Scientist: What sort of surface does this nanobody cover?

Colleague: A mostly helical patch, bordered by strands and loops, on a DUF664 domain-containing protein from Catenulispora. It mixes greasy side chains with charged ones. The structures and binding effects, however plausible, are computed and not measured.

Scientist: Here is the target: MLTRLHPPIAADERASLNAFLDGARAAIRASCSGVSDTDARRIALPGSGLTLCGAVSHLRWAEATWFEVALRGERDRAPTQDYLTDPDVPLAQLLDEYDAQCDLSRAIVATLSLDTSVAGGGTRYNVRWILLHMLEETRRLLGLIEAVRELVAAGSVTG

And the starting nanobody: QVQLQESGGGLVQAGGSLRLSCAASGSLDGFLAVGWYRQAPGKEREQVAGIFVFGITGYADSVKGRFTISRDNDTVYLQMNSLKPEDTAVYYCAAAPNGLLPFRGFVDYWGQGTQVTVSS

Predicted structure:
Amino acid sequence: MLTRLHPPIAADERASLNAFLDGARAAIRASCSGVSDTDARRIALPGSGLTLCGAVSHLRWAEATWFEVALRGERDRAPTQDYLTDPDVPLAQLLDEYDAQCDLSRAIVATLSLDTSVAGGGTRYNVRWILLHMLEETRRLLGLIEAVRELVAAGSVTG
Amino acid sequence: QVQLQESGGGLVQAGGSLRLSCAASGSLDGFLAVGWYRQAPGKEREQVAGIFVFGITGYADSVKGRFTISRDNDTVYLQMNSLKPEDTAVYYCAAAPNGLLPFRGFVDYWGQGTQVTVSS
Repeated sequence: MLTRLHPPIAADERASLNAFLDGARAAIRASCSGVSDTDARRIALPGSGLTLCGAVSHLRWAEATWFEVALRGERDRAPTQDYLTDPDVPLAQLLDEYDAQCDLSRAIVATLSLDTSVAGGGTRYNVRWILLHMLEETRRLLGLIEAVRELVAAGSVTG
Repeated sequence: QVQLQESGGGLVQAGGSLRLSCAASGSLDGFLAVGWYRQAPGKEREQVAGIFVFGITGYADSVKGRFTISRDNDTVYLQMNSLKPEDTAVYYCAAAPNGLLPFRGFVDYWGQGTQVTVSS
């Protein structure tokens, strides 16, 4: 996979954080490759309420929360339940919206020191922490997407 | 480790109001999400409302405009107005130190629950 190069082993902190997060971001689209819209809307983990569409939508809005709302003070525009998606919106569009949000997130981070901080939830969060948290969340959702994809594929096979 | 204890449940007539409280035994500072879930008999537990970092709140469509979630330090509240018989359920306080999604797979701490019964 040409765009899936391993992050630099000996880069400085900012370059390393950006590379790991960008690798995780790109993996989200790759893990959805070849999935039909029907399958992307199935709930494969009982009790979770999670679909592939829902996971991608959540990550798009989690990016907006941490980079636009927290770091830029922008108004929160997220849907109330960001993992519930409009059935008329195809997975490909959700992925495009996620990638567009990631571009905006990169632009915001590029203007800030890793030590710049914001207050929230009774504590303070700096840009370094936000990048690490977004990496953690993106990888967690990637693992769930991969599991959901496997379960949906198994449930979609007839006979 | 944090323990959550709900209070404020009870019997109320349709159209009435209740205010649920959830007291945490420890600090909720740094928790990314706290919220309320409910479970009616024979149904799966569902998210009702959540508070996320930076003052972001979210509500299930079935309760939007009627319920308001709030937090004061380590106490989480759910103001429930214009109650309907369909709101009858056990209501659970929930907290997730590391989760952004308000769904059950990532809730680390649950309260014991408080019964809300809405009569017609």

Numbering runs sequentially along each chain, with no antibody scheme. What does Gly105Ala do in the binder's CDR3 loop?

Colleague: Gly105 has no steady contact with the target. With alanine, the model finds binding more likely, and this becomes the working design. Ala105 has no steady partner either, but binder Val53 gains contact with target Tyr125, and binder Phe103 with target His58. Alanine may help by restricting the loop's flexibility.

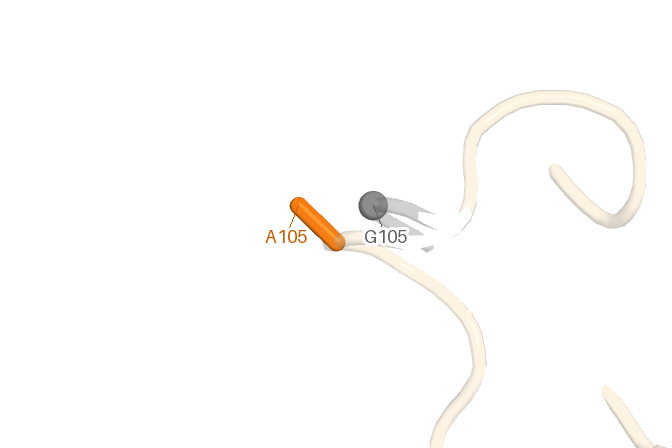
Gly105Ala, with the old residue gray and the new one orange; target residues, blue in close-ups, are too distant to appear here. Here and below, any dashes link polar atoms that lie close in one sampled model; some don't hold up in repeat predictions, and the text doesn't count them.

Scientist: What about Asn98Ser/Gly99Ser/Ala105Gly/Phe106Tyr, all in CDR3?

Colleague: Asn98 grazes target His133 and Arg140, Phe106 rests on Arg140, and the other two lack steady contacts. The predicted chance of binding is about the same, so the working design stays. Ser99 hydrogen-bonds to Arg140 and Tyr106 keeps the packing, while neighbouring contacts come and go. Gains may be offset by giving up Ala105.

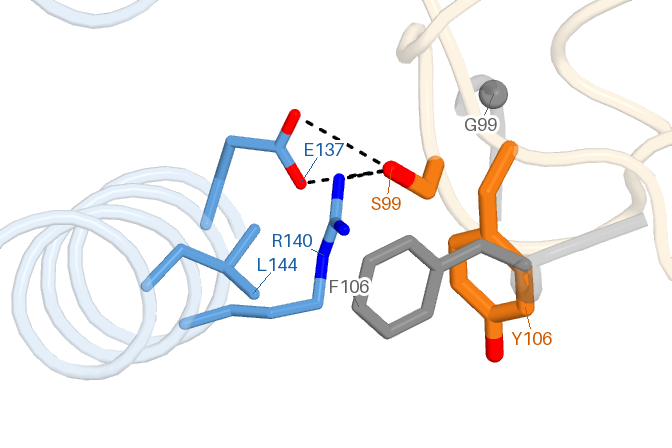
Phe106Tyr and Gly99Ser beside target Glu137, Arg140 and Leu144.

Scientist: And Pro102Thr alone?

Colleague: Pro102 lies against target Tyr83. The variant is about as likely to bind, by the model, and is not kept. Threonine touches the same tyrosine, suggesting that the proline ring is dispensable here.

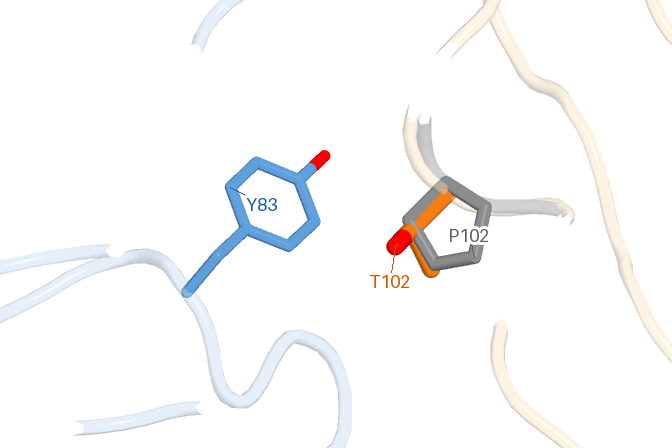
Pro102Thr next to target Tyr83.

Scientist: How does Phe31Leu/Asn98Ser/Phe103Tyr/Phe106Asp fare?

Colleague: Phe31, in CDR1, has no steady partner, and Asn98 only grazes the target. Phe103 sits against target Leu50, His58 and Tyr83, and Phe106 against Arg140. Binding becomes less likely in the model, which cannot place this variant reliably. Trading a packed ring for a small charged aspartate could be costly, but none of the four mutations is isolated.

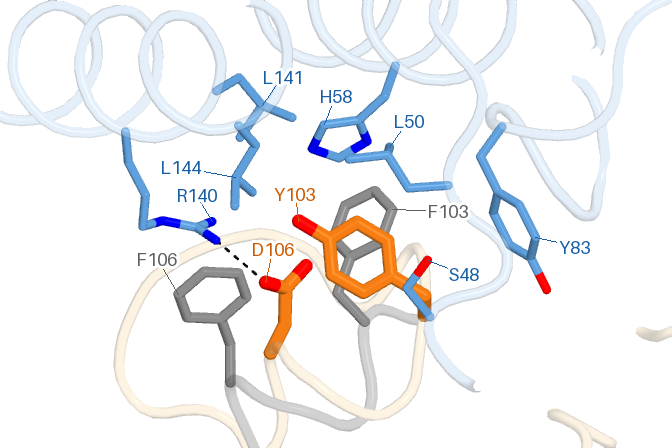
Phe103Tyr and Phe106Asp among target Leu50, His58, Tyr83 and Arg140.

Scientist: What happens with Val53Trp/Asn98Glu?

Colleague: Val53, in CDR2, touches target Trp66 and Tyr125, while Asn98 skims His133 and Arg140. The model makes this variant far less likely to bind and gives no trustworthy arrangement. Tryptophan may be too bulky, or glutamate may be repelled by target Glu137.

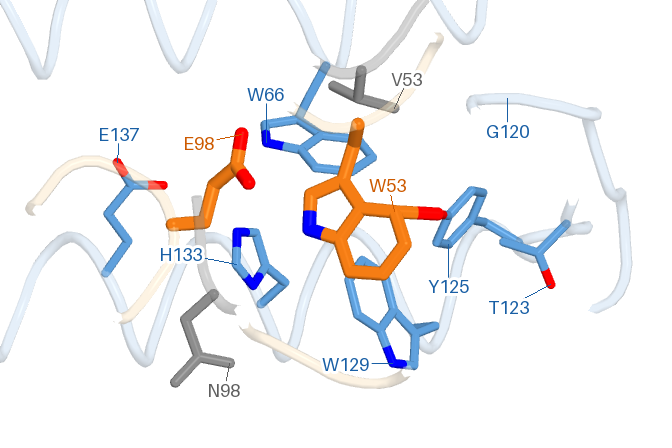
Val53Trp and Asn98Glu with target Trp66, Tyr125, His133 and Glu137.

Scientist: And Asp29Glu/Phe54Trp?

Colleague: Asp29, in CDR1, brushes target Gly121 and Gly122. Phe54, in CDR2, nestles among target Trp66, Ala70, Ala119, Gly120 and Tyr125. Predicted binding is far less likely, with no dependable pose. My guess is that the larger ring overfills that site, though Glu29 may contribute.

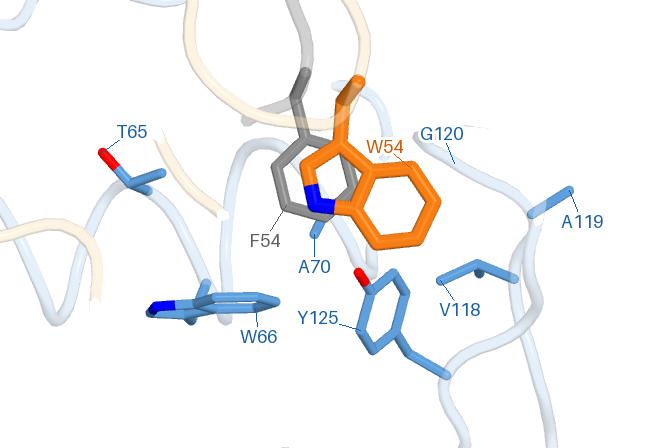
Phe54Trp amid target Trp66, Ala70, Ala119, Gly120 and Tyr125.

Scientist: What of Pro97Lys/Gly99Ser/Pro102Thr/Phe106Tyr?

Colleague: In CDR3, Pro97 and Gly99 lack steady contacts, Pro102 meets target Tyr83, and Phe106 meets Arg140. This combination is more likely to bind, by the model, and all four mutations enter the working design. Ser99 hydrogen-bonds to target Glu137 and Arg140, and Tyr106 lies against Arg140 and Leu144. Thr102 only brushes target Thr80 and Tyr83, and Lys97 has no steady partner. The new bonds and packing plausibly help, this time with Ala105 retained, but the credit cannot be divided.

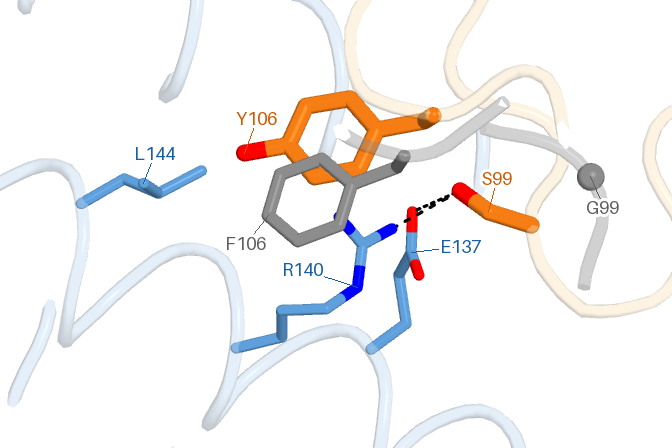
Phe106Tyr and Gly99Ser with target Glu137, Arg140 and Leu144.

Scientist: What does Asn98Ser/Leu100Arg do?

Colleague: Asn98 now grazes target His133 and Glu137, and Leu100, also in CDR3, leans on Thr65 and Trp66. The model rates the pair far more likely to bind, and both are carried forward. Arg100 forms salt bridges with target Asp76 and Asp82, and hydrogen-bonds to Thr65 and the Pro79 backbone. The nanobody shifts: its framework Gln47 bonds to target Thr80 and Gln81, while CDR1 releases Gly121 and Gly122, and binder Ser99 loses its Glu137 bond. Ser98 still only grazes the target, so arginine reaching the acidic loop is the likelier explanation, though it is not tested alone.

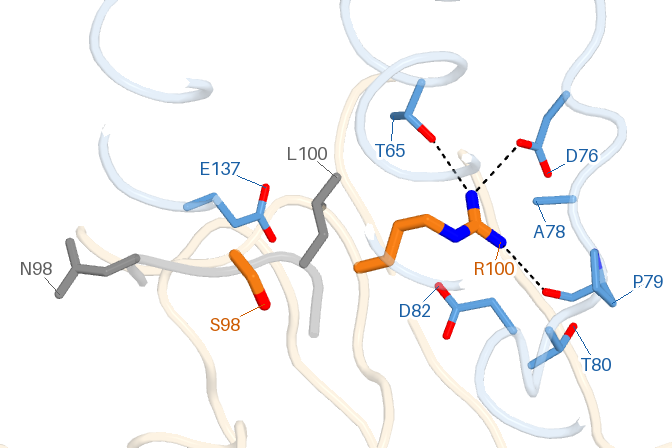
Leu100Arg and Asn98Ser with target Thr65, Asp76, Pro79, Asp82 and Glu137.

Scientist: How about Arg100Leu/Thr102Lys/Phe103Tyr/Tyr106Phe?

Colleague: Arg100 holds those aspartates, and Thr102 now hydrogen-bonds to target His58 and Asp82. Phe103 contacts target Gly49, Leu50, Tyr83, Leu141 and Leu144. Tyr106 bonds to the target's Glu137 backbone and lies along Glu137, Arg140, Leu141 and Leu144. Binding is far less likely by the model, and no reliable pose emerges. Removing several polar anchors together probably explains it.

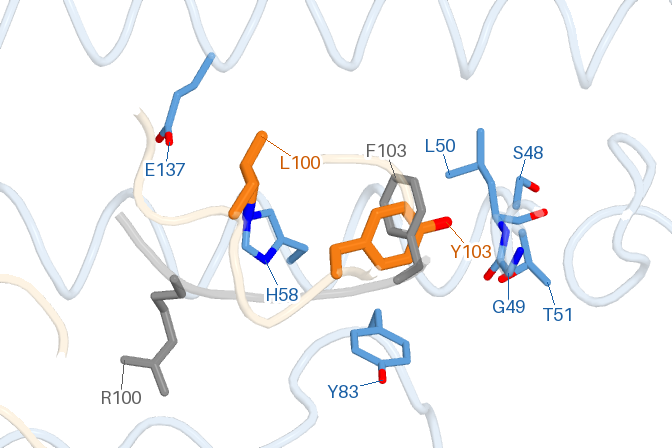
Phe103Tyr and Arg100Leu with target Gly49, Leu50, His58 and Tyr83.

Scientist: And Thr102Pro/Tyr106Phe, restoring two starting residues?

Colleague: Both current side chains hydrogen-bond to the target, Thr102 to His58 and Asp82, and Tyr106 to Glu137. Reverting them leaves the nanobody far less likely to bind in the model. Phe106 keeps the packing but has no hydroxyl, and Pro102 merely skims target His58 and Tyr83. Proline and threonine look interchangeable in the earlier pose, so the shift may be what makes one or both hydroxyls valuable.

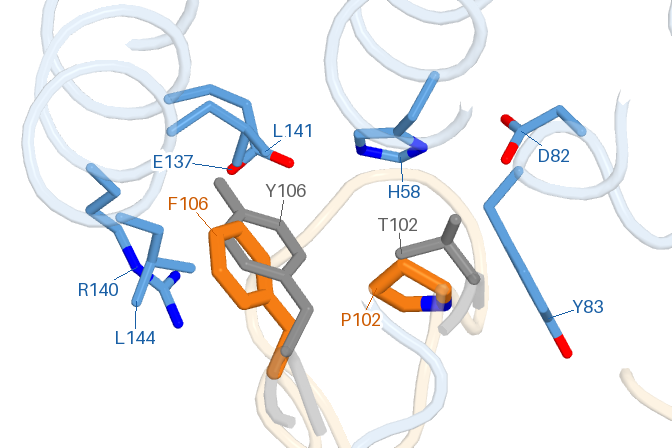
Tyr106Phe and Thr102Pro near target His58, Asp82, Glu137 and Arg140.

Scientist: What about Tyr106Leu by itself?

Colleague: Tyr106 supplies that backbone bond and packing along the target helix. Leucine lowers the modelled likelihood of binding. It still touches target Arg140, Leu141 and Leu144 but loses Glu137, and binder Arg104 loses a backbone bond to target Ser48. Greasy contact apparently replaces only part of what tyrosine does.

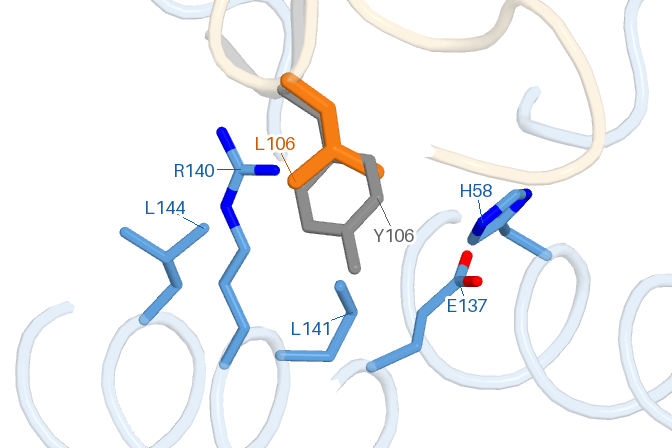
Tyr106Leu beside target Glu137, Arg140, Leu141 and Leu144.

Scientist: What comes of Val53Ile/Arg100Leu/Ala105Gly/Tyr106Met?

Colleague: Val53 touches target Trp66, and Ala105 now sits against Ser48, bonding backbone to backbone. Arg100 and Tyr106 hold the acidic loop and the helix. By the model, this variant is far less likely to bind. The pose shifts, with Leu100 back on target Thr65 and Trp66 and CDR1 back on Gly121 and Gly122. Ile53 adds contacts, but Gly105 has no steady ones and Met106 keeps only Arg140. The added packing seems a poor exchange for the salt bridges and hydrogen bonds.

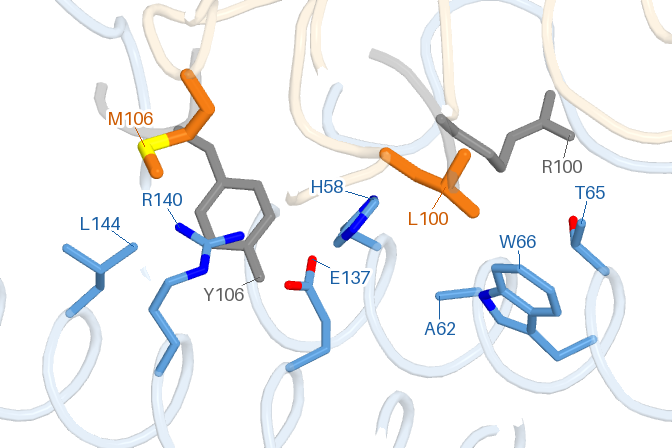
Arg100Leu and Tyr106Met with target Thr65, Trp66, Glu137 and Arg140.

Scientist: And Gly58Asp/Thr102Ser?

Colleague: Binder Gly58, in CDR2, lightly touches target Thr80, while Thr102 bonds to target His58 and Asp82. The predicted likelihood of binding falls steeply. Asp58 lands near target Asp76, and Ser102 keeps the Asp82 bond and meets Tyr83 but loses His58. Binder Gln47 also lets go of Thr80 and Gln81. Charge repulsion, the missing threonine methyl, or both could be responsible.

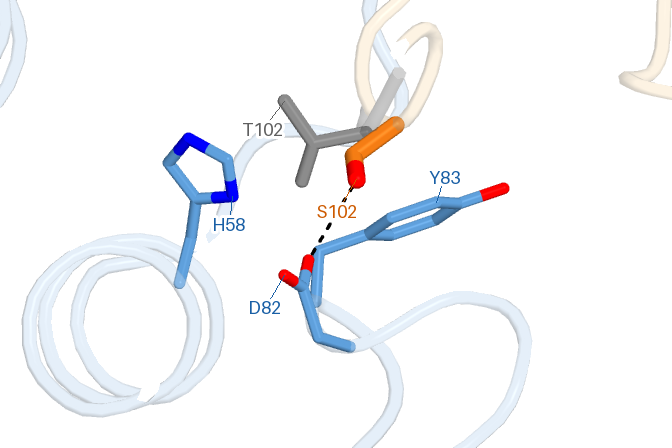
Thr102Ser with target His58, Asp82 and Tyr83.

Scientist: What does Phe54Tyr do?

Colleague: Phe54 is surrounded by target Trp66, Ala70, Val118, Ala119, Gly120 and Tyr125. One added hydroxyl makes binding far less likely in the model, with no reliable placement. That largely nonpolar pocket presumably lacks the room or a bonding partner for it.

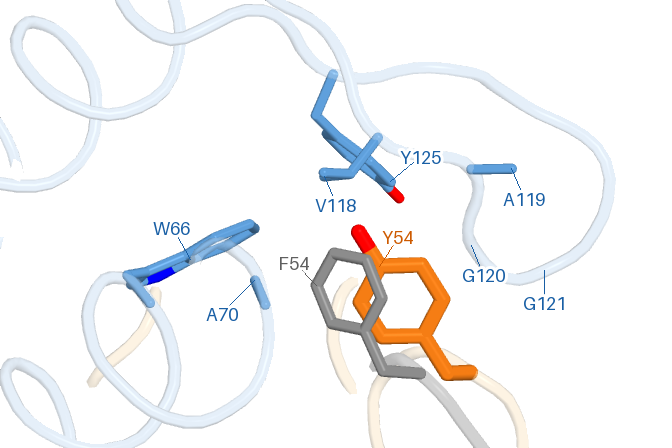
Phe54Tyr, laid onto the working design's pose, among target Trp66, Ala70, Val118 and Tyr125.

Scientist: How does Ser99Asn/Arg100Asn/Leu101Tyr/Phe103Tyr turn out?

Colleague: Ser99 rests on target Trp66, Arg100 bridges the aspartates, Leu101 skims target Thr80 and Asp82, and Phe103 occupies its leucine-rich site. The model judges the variant far less likely to bind. Asn99 makes only glancing contacts, Asn100 moves to target Arg140, and Tyr101 has no steady partner. Tyr103 touches target Leu50, His58 and Tyr83 but misses Leu141 and Leu144. The lost salt bridges are one likely cause among several.

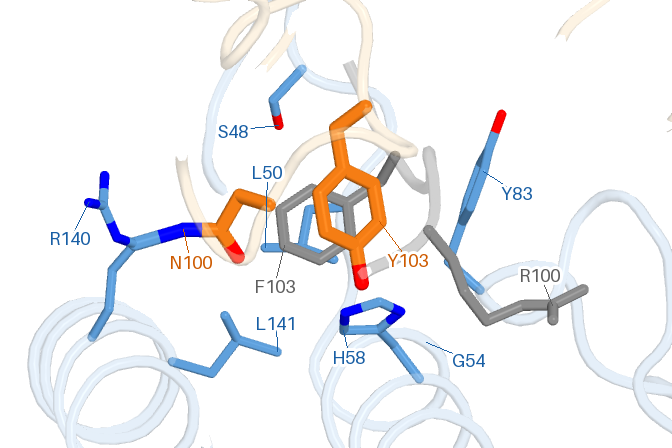
Phe103Tyr and Arg100Asn with target Leu50, His58, Tyr83 and Arg140.

Scientist: And Ala105Phe?

Colleague: Ala105 lies close against target Ser48. With phenylalanine, computed binding is far less likely. The ring reaches target Leu45 and Leu144, but the position loses its Ser48 bond, and binder Gln47 loses bonds to target Thr80 and Tyr83. The bulk probably disturbs the close backbone fit.

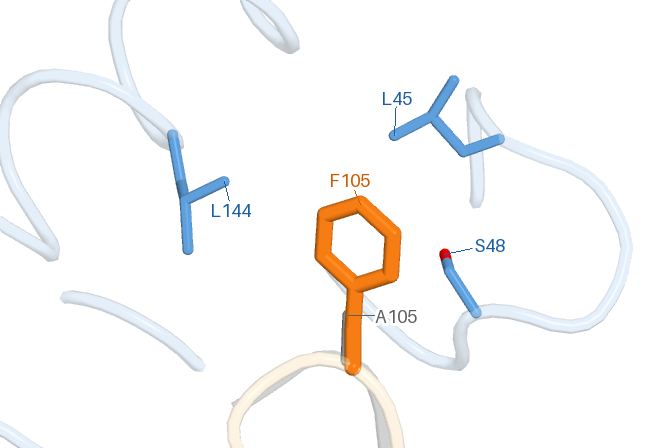
Ala105Phe beside target Leu45, Ser48 and Leu144.

Scientist: Which design comes out best overall?

Colleague: The one carrying Pro97Lys/Asn98Ser/Gly99Ser/Leu100Arg/Pro102Thr/Gly105Ala/Phe106Tyr. By the model, it is far more likely to bind than the start, and its interface is confidently predicted. Its sequence is: QVQLQESGGGLVQAGGSLRLSCAASGSLDGFLAVGWYRQAPGKEREQVAGIFVFGITGYADSVKGRFTISRDNDTVYLQMNSLKPEDTAVYYCAAAKSSRLTFRAYVDYWGQGTQVTVSS

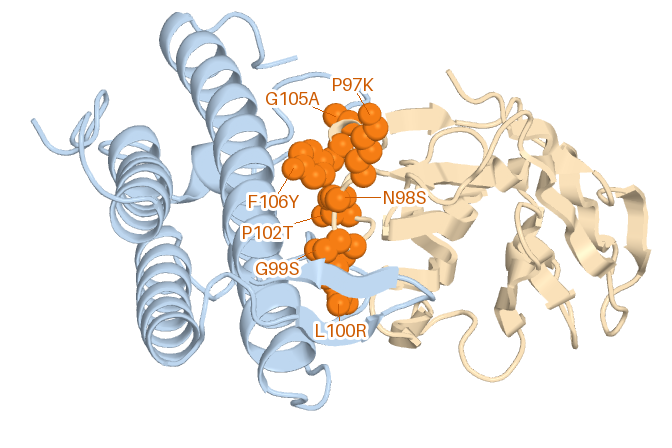
The whole final complex, with the target pale blue, the binder pale orange and side chains that differ from the start as orange spheres.

Scientist: So what does this target want from a binder?

Colleague: The predictions favor a CDR3 with well-placed polar groups: arginine at 100 for target Asp76 and Asp82, threonine at 102 for His58 and Asp82, and tyrosine at 106 to lie along the helix and bond to the Glu137 backbone. They favor phenylalanine at 54 in the pocket beside target Trp66, and alanine at 105 against Ser48. Binder Phe103 fills the leucine-rich site, though it is never changed alone. In support, binder Gln47 holds the target loop around Thr80, and binder Asp108 pairs with target Arg140.

The predictions argue against a hydroxyl at binder position 54, bulk at 105, and leucine at 106. Less certainly, because the mutations come in groups, they also argue against tryptophan at 53 or 54, tyrosine at 103, an acid near target Asp76, and giving up the positive charge at 100.